A binder for this site on the G domain of the GTPase Era, from Buchnera aphidicola subsp. Schizaphis graminum, faces a mixed chemical problem. Nonpolar side chains lie among charged and polar groups on helices, loops and a short strand, and covering them pays only if the polar groups buried along the way find partners.

The target sequence is: YCGYIAIVGKPNVGKSTLINEIIENEISITSKKKNTTQKNILGIKTKQLHQFIYVDTPGIYLNNEKDDSFKIIKSSILILFIVDRTVWKTDDEIVLNKIKKNKIPIICVINKIDKILDKSIILPHINFLLKKINPIEIIPISAKKRENIVLLENLIYPYLPN

The starting minibinder is: NEEAKEAKREIERIAEESGGLGLIAILEILDDFKDGPPEKFKKVVEEFKEWANILGVPVEKAVNRYEKAVLN

Predicted complex (target, then binder):
Amino acid sequence: YCGYIAIVGKPNVGKSTLINEIIENEISITSKKKNTTQKNILGIKTKQLHQFIYVDTPGIYLNNEKDDSFKIIKSSILILFIVDRTVWKTDDEIVLNKIKKNKIPIICVINKIDKILDKSIILPHINFLLKKINPIEIIPISAKKRENIVLLENLIYPYLPN
Amino acid sequence: NEEAKEAKREIERIAEESGGLGLIAILEILDDFKDGPPEKFKKVVEEFKEWANILGVPVEKAVNRYEKAVLN
């Protein structure tokens, strides 16, 4: 079985870093971030006979109707919505409005917590994100430092078909 | 405080059994407030219980134990 896990978020939230930390075999990572002729696949993770295709969705931010990102999102079994620390900007709102239309389960991932000196500021932001996104799970991580990456993988695992 | 540590481990165990693994990461953030003003800690504990309820994770009793142990 081949299922899409869409990874969404504004530029520079750390999508590629997160994929590198999730993928067991870095050699299987395909850099298809370039351009008009290719899908935006960030990486493929294989477990037994199943493949989990992690895709970037830049077309959402650019409002490009011809981008395959919308088609990939509609086919996804799960969306990882990545946000940057306690930052919520217009680009985040644009992404959210486009993914909420699909009724696909959303895991909200707060990345870069290693850069927050006083982590107590994350707690009020979690309340904001829960109400704003209505995700099925919310998890603070650091992709760079591999904080809570195993917990995130365990949250994803139940959605994978046998 | 050993009682607080035991209560914290109980919260973690319940979260693991109930599929609320994200709460474990959030619990570490809550724990950072334990040495701060008691009124702020109490507020954050109430917010944590509310988040756990939204996620369907039955940790309220263990969180109450944790709060009592920290404030004593």

Every effect on binding described here, like every structure, is computed rather than measured. Each step is compared with the parent sequence, the best design so far, whose place is taken only by a variant that scores above it. The binder has 72 residues, so residues numbered above 100 always belong to the target.

## Step 1: G22K and A25T

Both mutations enlarge small residues in binder helix 2. Their original contacts are unknown, because the starting design cannot be placed reliably on the target. The pair is predicted to impair binding. The variant's placement is also uncertain, leaving no structural explanation.

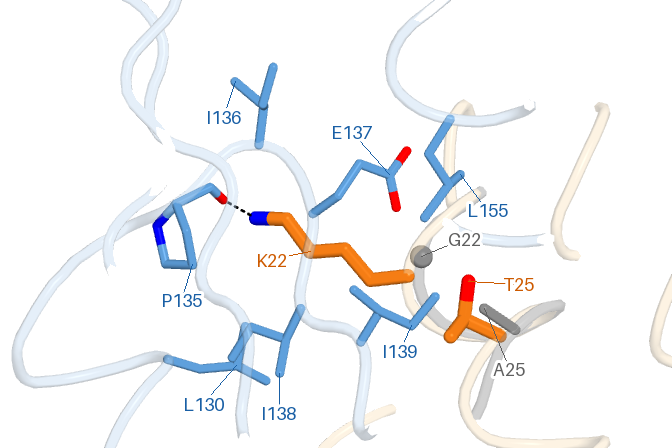
G22K and A25T near Glu137 and Ile139, with the old binder laid onto the new pose, old side chains gray, new ones orange and target residues blue. Throughout, dashed lines are the polar contacts of just the one model drawn; a bond that most other predictions lack is treated as absent in the text.

## Step 2: I24M and A25Y

A flexible methionine and an aromatic tyrosine enter helix 2, at positions with no known partners. This variant scores below the parent sequence and yields no trustworthy contacts.

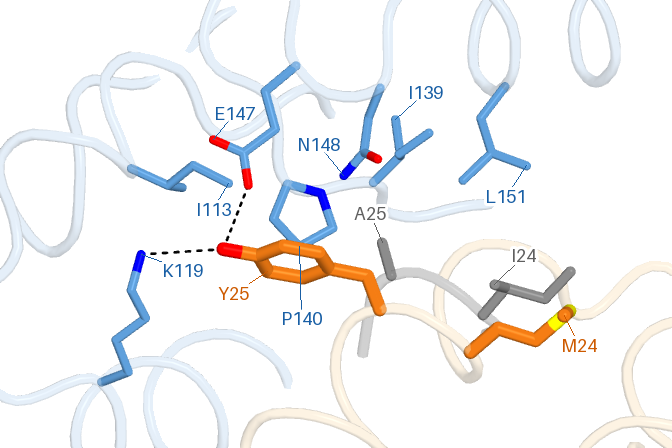
I24M and A25Y beside Pro140, Asn148 and Leu151.

## Step 3: A25T

Ala25, still without defined contacts, becomes threonine on its own. The mutation is predicted to be neutral, although Thr25 rests against Pro140 and Asn148. This suggests that G22K is the liability in step 1.

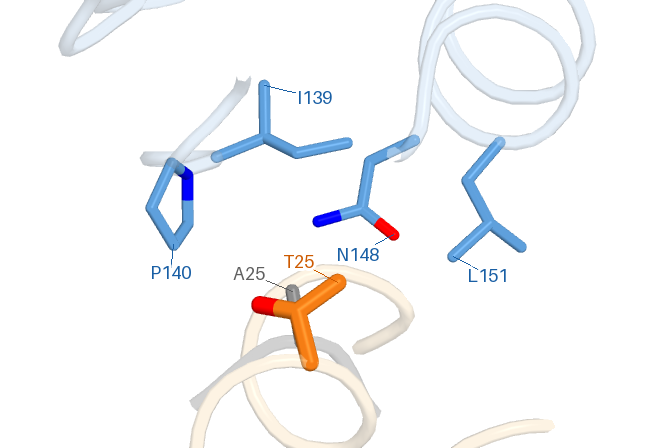
A25T with Ile139, Pro140, Asn148 and Leu151.

## Step 4: I29L and L55N

Ile29 in helix 2 changes its branching, and Leu55 in helix 3 turns polar; neither has established contacts. Together they are predicted to be deleterious. Without a dependable pose, the cause remains open.

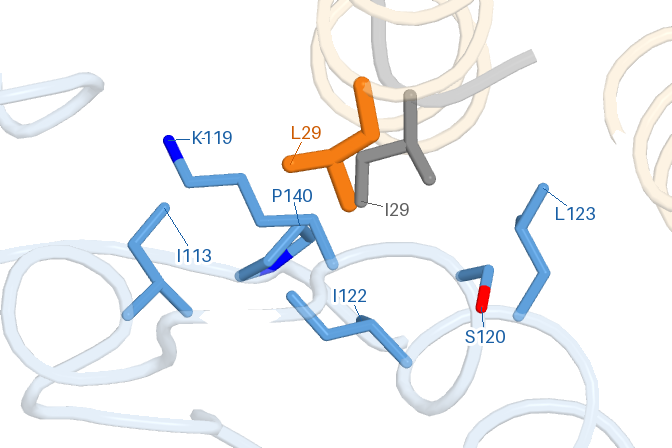
I29L near Ile122, Leu123 and Pro140.

## Step 5: F33L

Phe33 in helix 2, its partners unknown, gives way to a smaller aliphatic residue. The variant scores about level with the parent sequence. Leu33 meets Lys119 and Ser120, with no evident benefit.

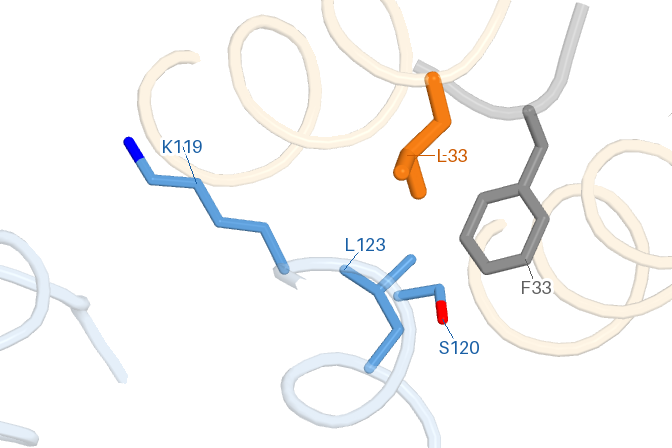
F33L alongside Lys119, Ser120 and Leu123.

## Step 6: E28F

An aromatic ring replaces the carboxylate of Glu28, another helix 2 residue without assigned contacts. Predicted binding is essentially unchanged. Phe28 lies against Ile113 and Lys119, so a nonpolar contact need not bring a gain.

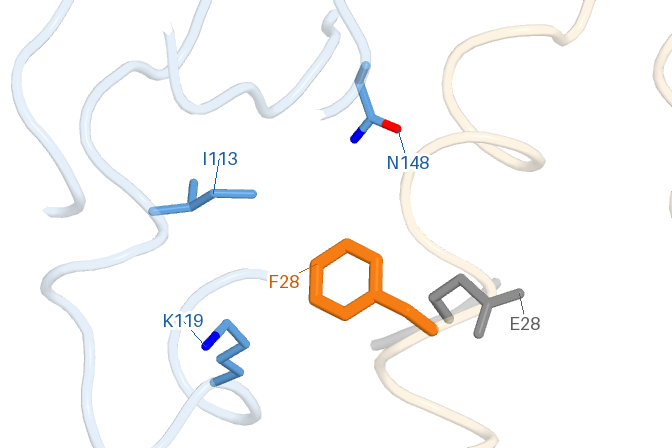
E28F with Ile113, Lys119 and Asn148.

## Step 7: A25L and K40S

Ala25 grows, while Lys40 in helix 3 loses its length and charge. Their contacts in the parent sequence are undefined. The combination is predicted to impair binding, and its pose is too uncertain to show why.

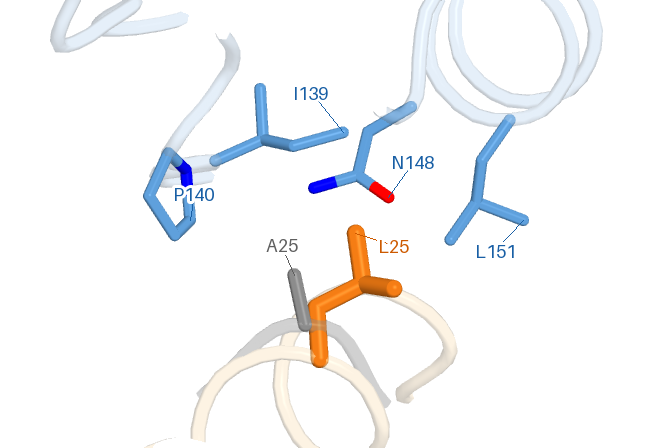
A25L near Ile139, Pro140 and Asn148.

## Step 8: G20K and F33L

Lysine replaces the loop residue Gly20, and F33L returns; neither original residue has known partners. The pair is predicted to improve binding and is carried forward. Lys20 hydrogen-bonds to the Ile136 backbone and leans on Glu137, while Leu33 touches Ser120. Since F33L alone is neutral, Lys20 probably supplies the gain, perhaps with help from Leu33.

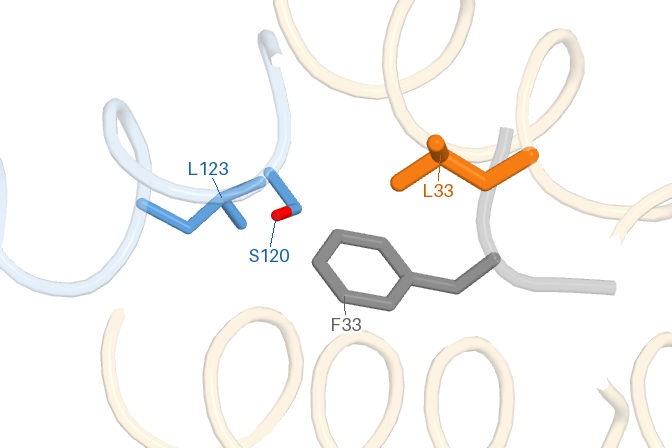
F33L beside Ser120 and Leu123.

## Step 9: L21K

Leu21 in helix 2 contacts Leu151, Asn154 and Leu155. Substituting lysine is predicted to be deleterious. Lys21 forms a backbone hydrogen bond with Glu137 but retains only Leu151 of its former neighbors. A long, charged side chain may suit this largely nonpolar patch poorly.

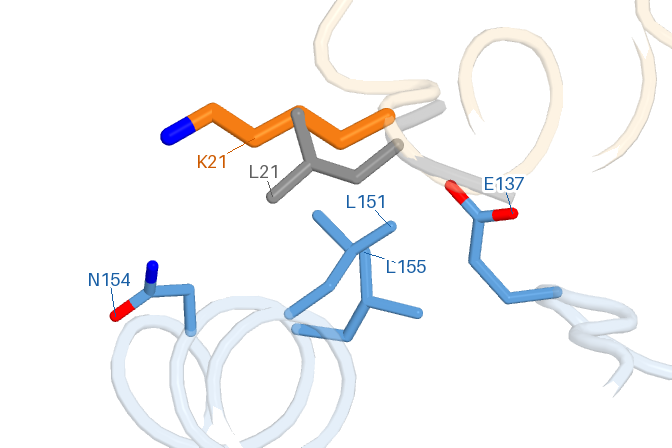
L21K among Glu137, Leu151, Asn154 and Leu155.

## Step 10: A25Y and W51Q

Ala25, which touches Pro140, becomes tyrosine, and Trp51 in helix 3, which covers Ile126 and Leu130, becomes glutamine. The variant scores far above the parent sequence and replaces it.

Tyr25 reaches Pro140 and Leu151. Gln51 keeps both of the tryptophan's partners and adds backbone-mediated hydrogen bonds with Leu123 and Asn127, while binder Ile29 and Leu30 settle onto Leu123. A slimmer, polar residue may let the helices seat better, though this step alone cannot separate the two mutations.

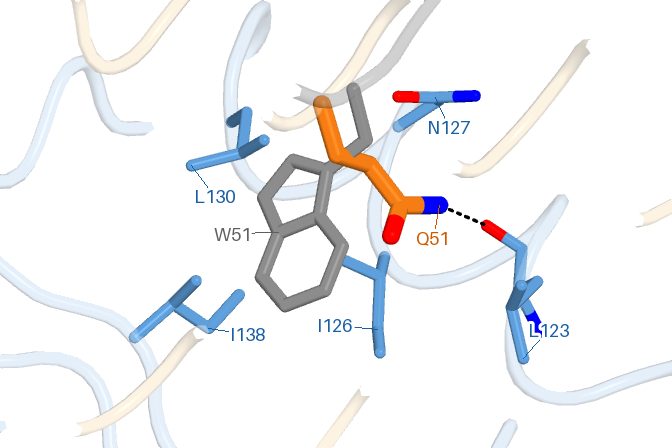
W51Q with Leu123, Ile126, Asn127 and Leu130.

## Step 11: K20W and L30Y

Large aromatics replace Lys20, which engages Ile136 and Glu137, and Leu30, which sits on Leu123. They are predicted to impair binding severely, and the binder can no longer be placed reliably. Either the loss of the lysine's hydrogen bond or crowding at Leu123 could be responsible.

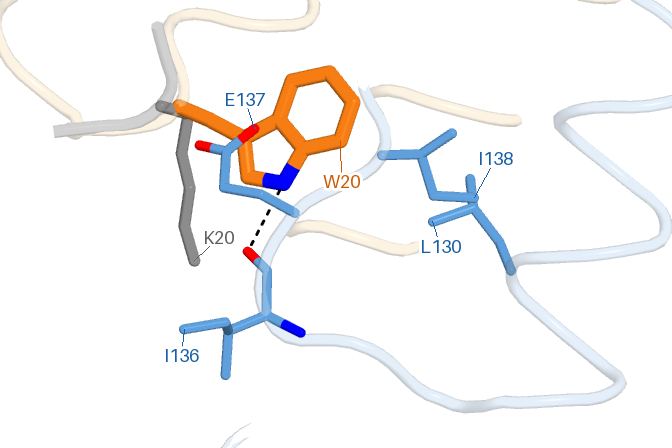
K20W near Ile136, Glu137 and Ile138.

## Step 12: L21R and L33H

Leu21 now touches Asn154 and Leu155, and Leu33 touches Lys119 and Ser120. Making both polar is predicted to be strongly deleterious. Arg21 keeps only a backbone hydrogen bond to Glu137. His33 gains a hydrogen bond to Asp118, but binder Tyr25 and Ile26 leave Pro140, suggesting that the new bond cannot repay the lost packing.

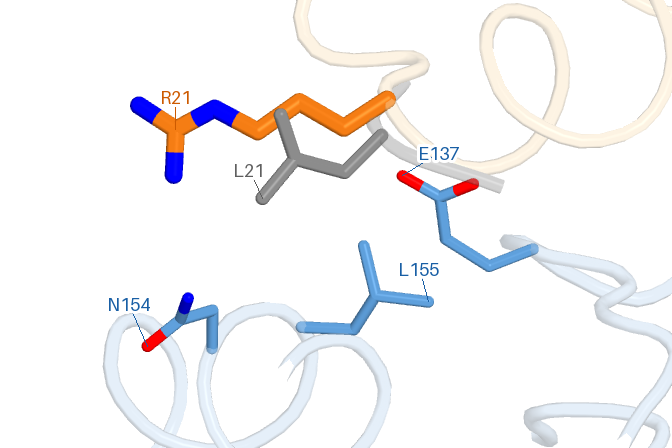
L21R with Glu137, Asn154 and Leu155.

## Step 13: I26F

Ile26 in helix 2 nestles among Leu123, Ile126 and Pro140. With phenylalanine there, the design scores far below the parent sequence. The ring keeps those partners and adds Ile138, but binder Leu21 and Gly22 lose their backbone hydrogen bonds to Glu137. In this setting, the extra bulk seems to shift the helix off the target strand.

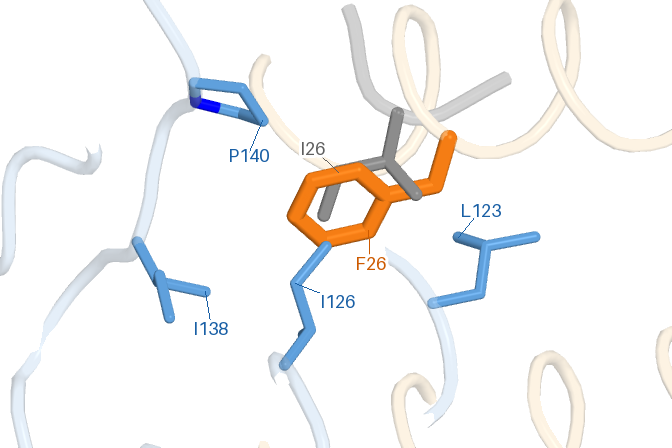
I26F amid Leu123, Ile126, Ile138 and Pro140.

## Step 14: I24Q and I54S

Two isoleucines turn polar: Ile24, which has no persistent target contact, and Ile54 in helix 3, which lies against Leu130 and Lys131. The pair is predicted to impair binding greatly. Gln24 remains unengaged and Ser54 only grazes Leu130. Lost packing at position 54 is the likelier cause, although it is not tested alone.

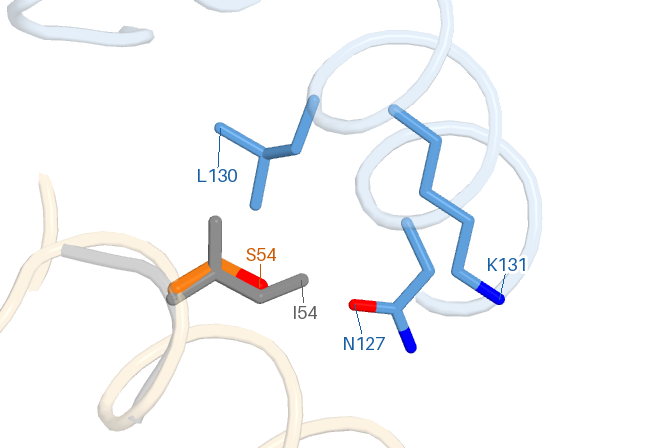
I54S beside Asn127, Leu130 and Lys131.

## Step 15: Y25A

Tyr25, in contact with Pro140 and Leu151, reverts to alanine. This is predicted to be beneficial, and the variant becomes the parent sequence. Ala25 fits against Ile139, Pro140 and Asn148, perhaps because a methyl group allows a closer approach. The design now differs from that of step 8 only by W51Q, which therefore accounts for the gain in step 10.

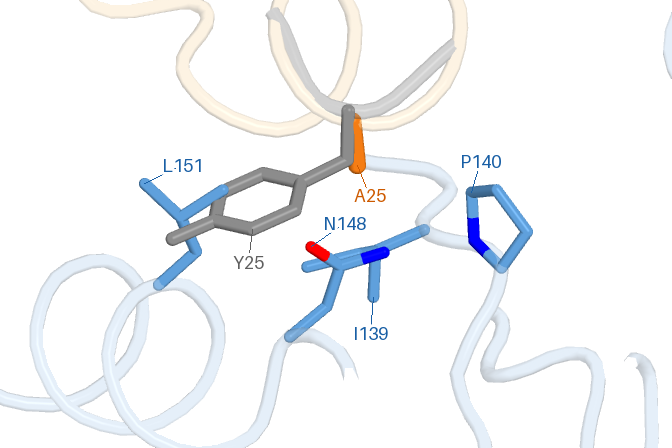
Y25A with Ile139, Pro140, Asn148 and Leu151.

## Step 16: L21S and I24K

Serine replaces Leu21, the neighbor of Asn154 and Leu155, and lysine replaces the unengaged Ile24. The result is predicted to be neutral. Ser21 gives up the packing but preserves the backbone bond to Glu137, and Lys24 merely brushes Leu151. The leucine thus appears dispensable here, so the trouble with lysine or arginine at position 21 may be length or charge.

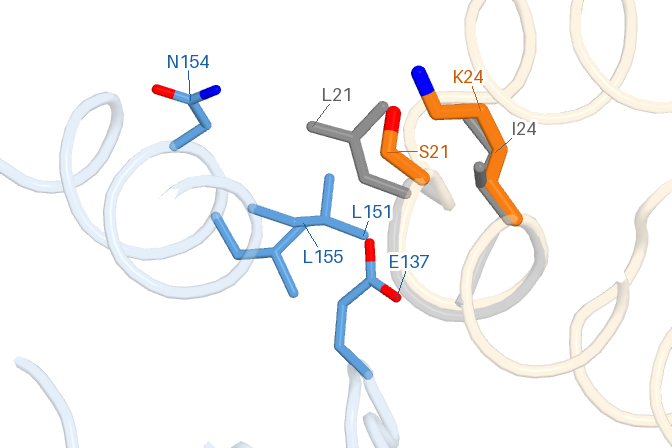
L21S and I24K near Glu137, Leu151 and Leu155.

## Step 17: V44Q and F48L

In helix 3, Val44 touches Ser120 and Phe48 skims Leu123. Changing them to glutamine and leucine leaves predicted binding about the same. Gln44 hydrogen-bonds to the Ser120 backbone and binder Asp32 pairs with Lys119, but binder Lys40 loses its salt bridge to Asp118. These changes plausibly cancel.

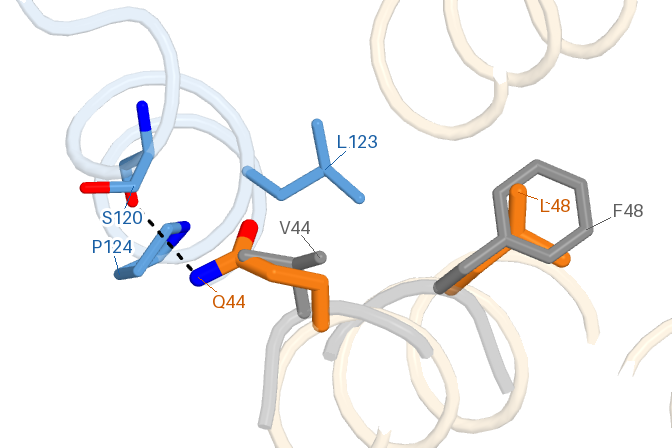
V44Q and F48L alongside Ser120, Leu123 and Pro124.

## Step 18: I26F and Q51Y

Aromatics replace Ile26, seated on Leu123, Ile126 and Pro140, and Gln51, hydrogen-bonded to Leu123 and Asn127. The variant scores on a par with the parent sequence. Phe26 additionally reaches Ile110 and Ile138, and Tyr51 bonds to the Ile138 backbone instead. The contrast with step 13 suggests that tolerance of Phe26 depends on its neighbors, whether Tyr51, Ala25 or both.

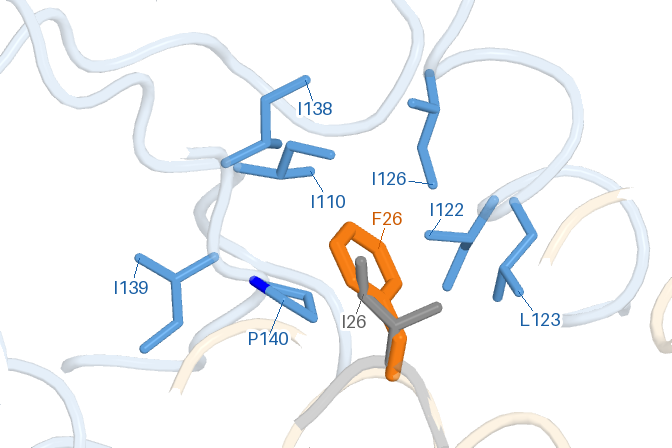
I26F among Ile110, Leu123, Ile126, Ile138 and Pro140.

## Step 19: G22M

Gly22, which makes a backbone hydrogen bond to Glu137, acquires a methionine side chain. The mutation is predicted to be highly deleterious. Met22 touches Ile138, but binder residues 20, 21 and 22 all lose their hydrogen bonds to Ile136 or Glu137. There seems to be no room for a long side chain, consistent with G22K in step 1.

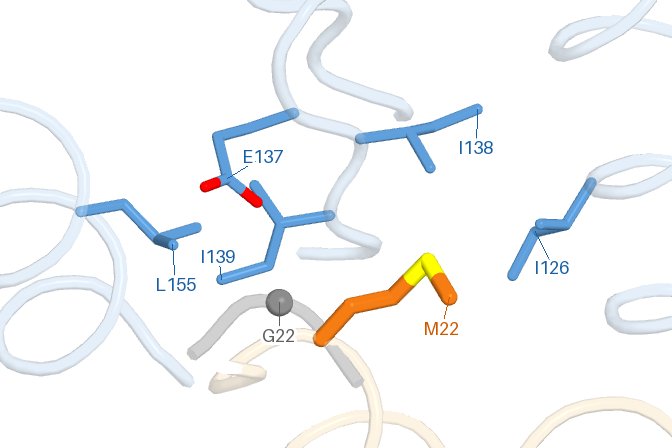
G22M beside Glu137, Ile138 and Ile139.

## What this target wants from a binder

The best design is that of step 15, which carries G20K, F33L and W51Q, scores far above the start and has a confidently predicted interface.

Its sequence is: NEEAKEAKREIERIAEESGKLGLIAILEILDDLKDGPPEKFKKVVEEFKEQANILGVPVEKAVNRYEKAVLN

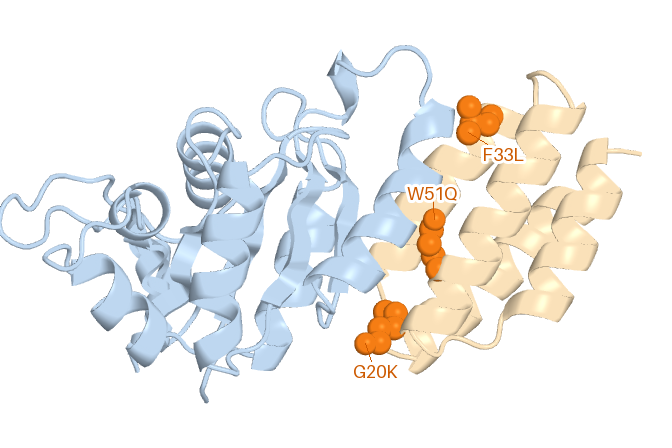
The final complex, with the target pale blue, the binder pale orange and side chains that differ from the start as orange spheres.

The predictions favor a nonpolar center flanked by hydrogen bonds. On one side, binder residues 20 to 22 engage Ile136 and Glu137, with lysine preferred at 20, leucine or possibly serine at 21, and glycine at 22. In the center, a small Ala25 and the aliphatic Ile26, Ile29 and Leu30 cover the patch around Leu123 and Pro140, with Leu33 nearby on Lys119 and Ser120.

Along helix 3, glutamine at 51 combines packing with hydrogen bonding, and the nonpolar Ile54 and Leu55 cover Leu130. Binder Glu47 bonds to Asn127, while Lys40 and Glu50 form salt bridges with Asp118 and Lys131, though none of these three is tested alone.

The predictions disfavor long side chains at 22, long cationic ones at 21, tyrosine at 25, tryptophan at 51 and, unless its neighbors also change, phenylalanine at 26. Paired mutations suggest caution with aromatics at 20 and 30 and polar residues at 33 and 54. Added bulk is least welcome where it costs the hydrogen bonds to the target strand.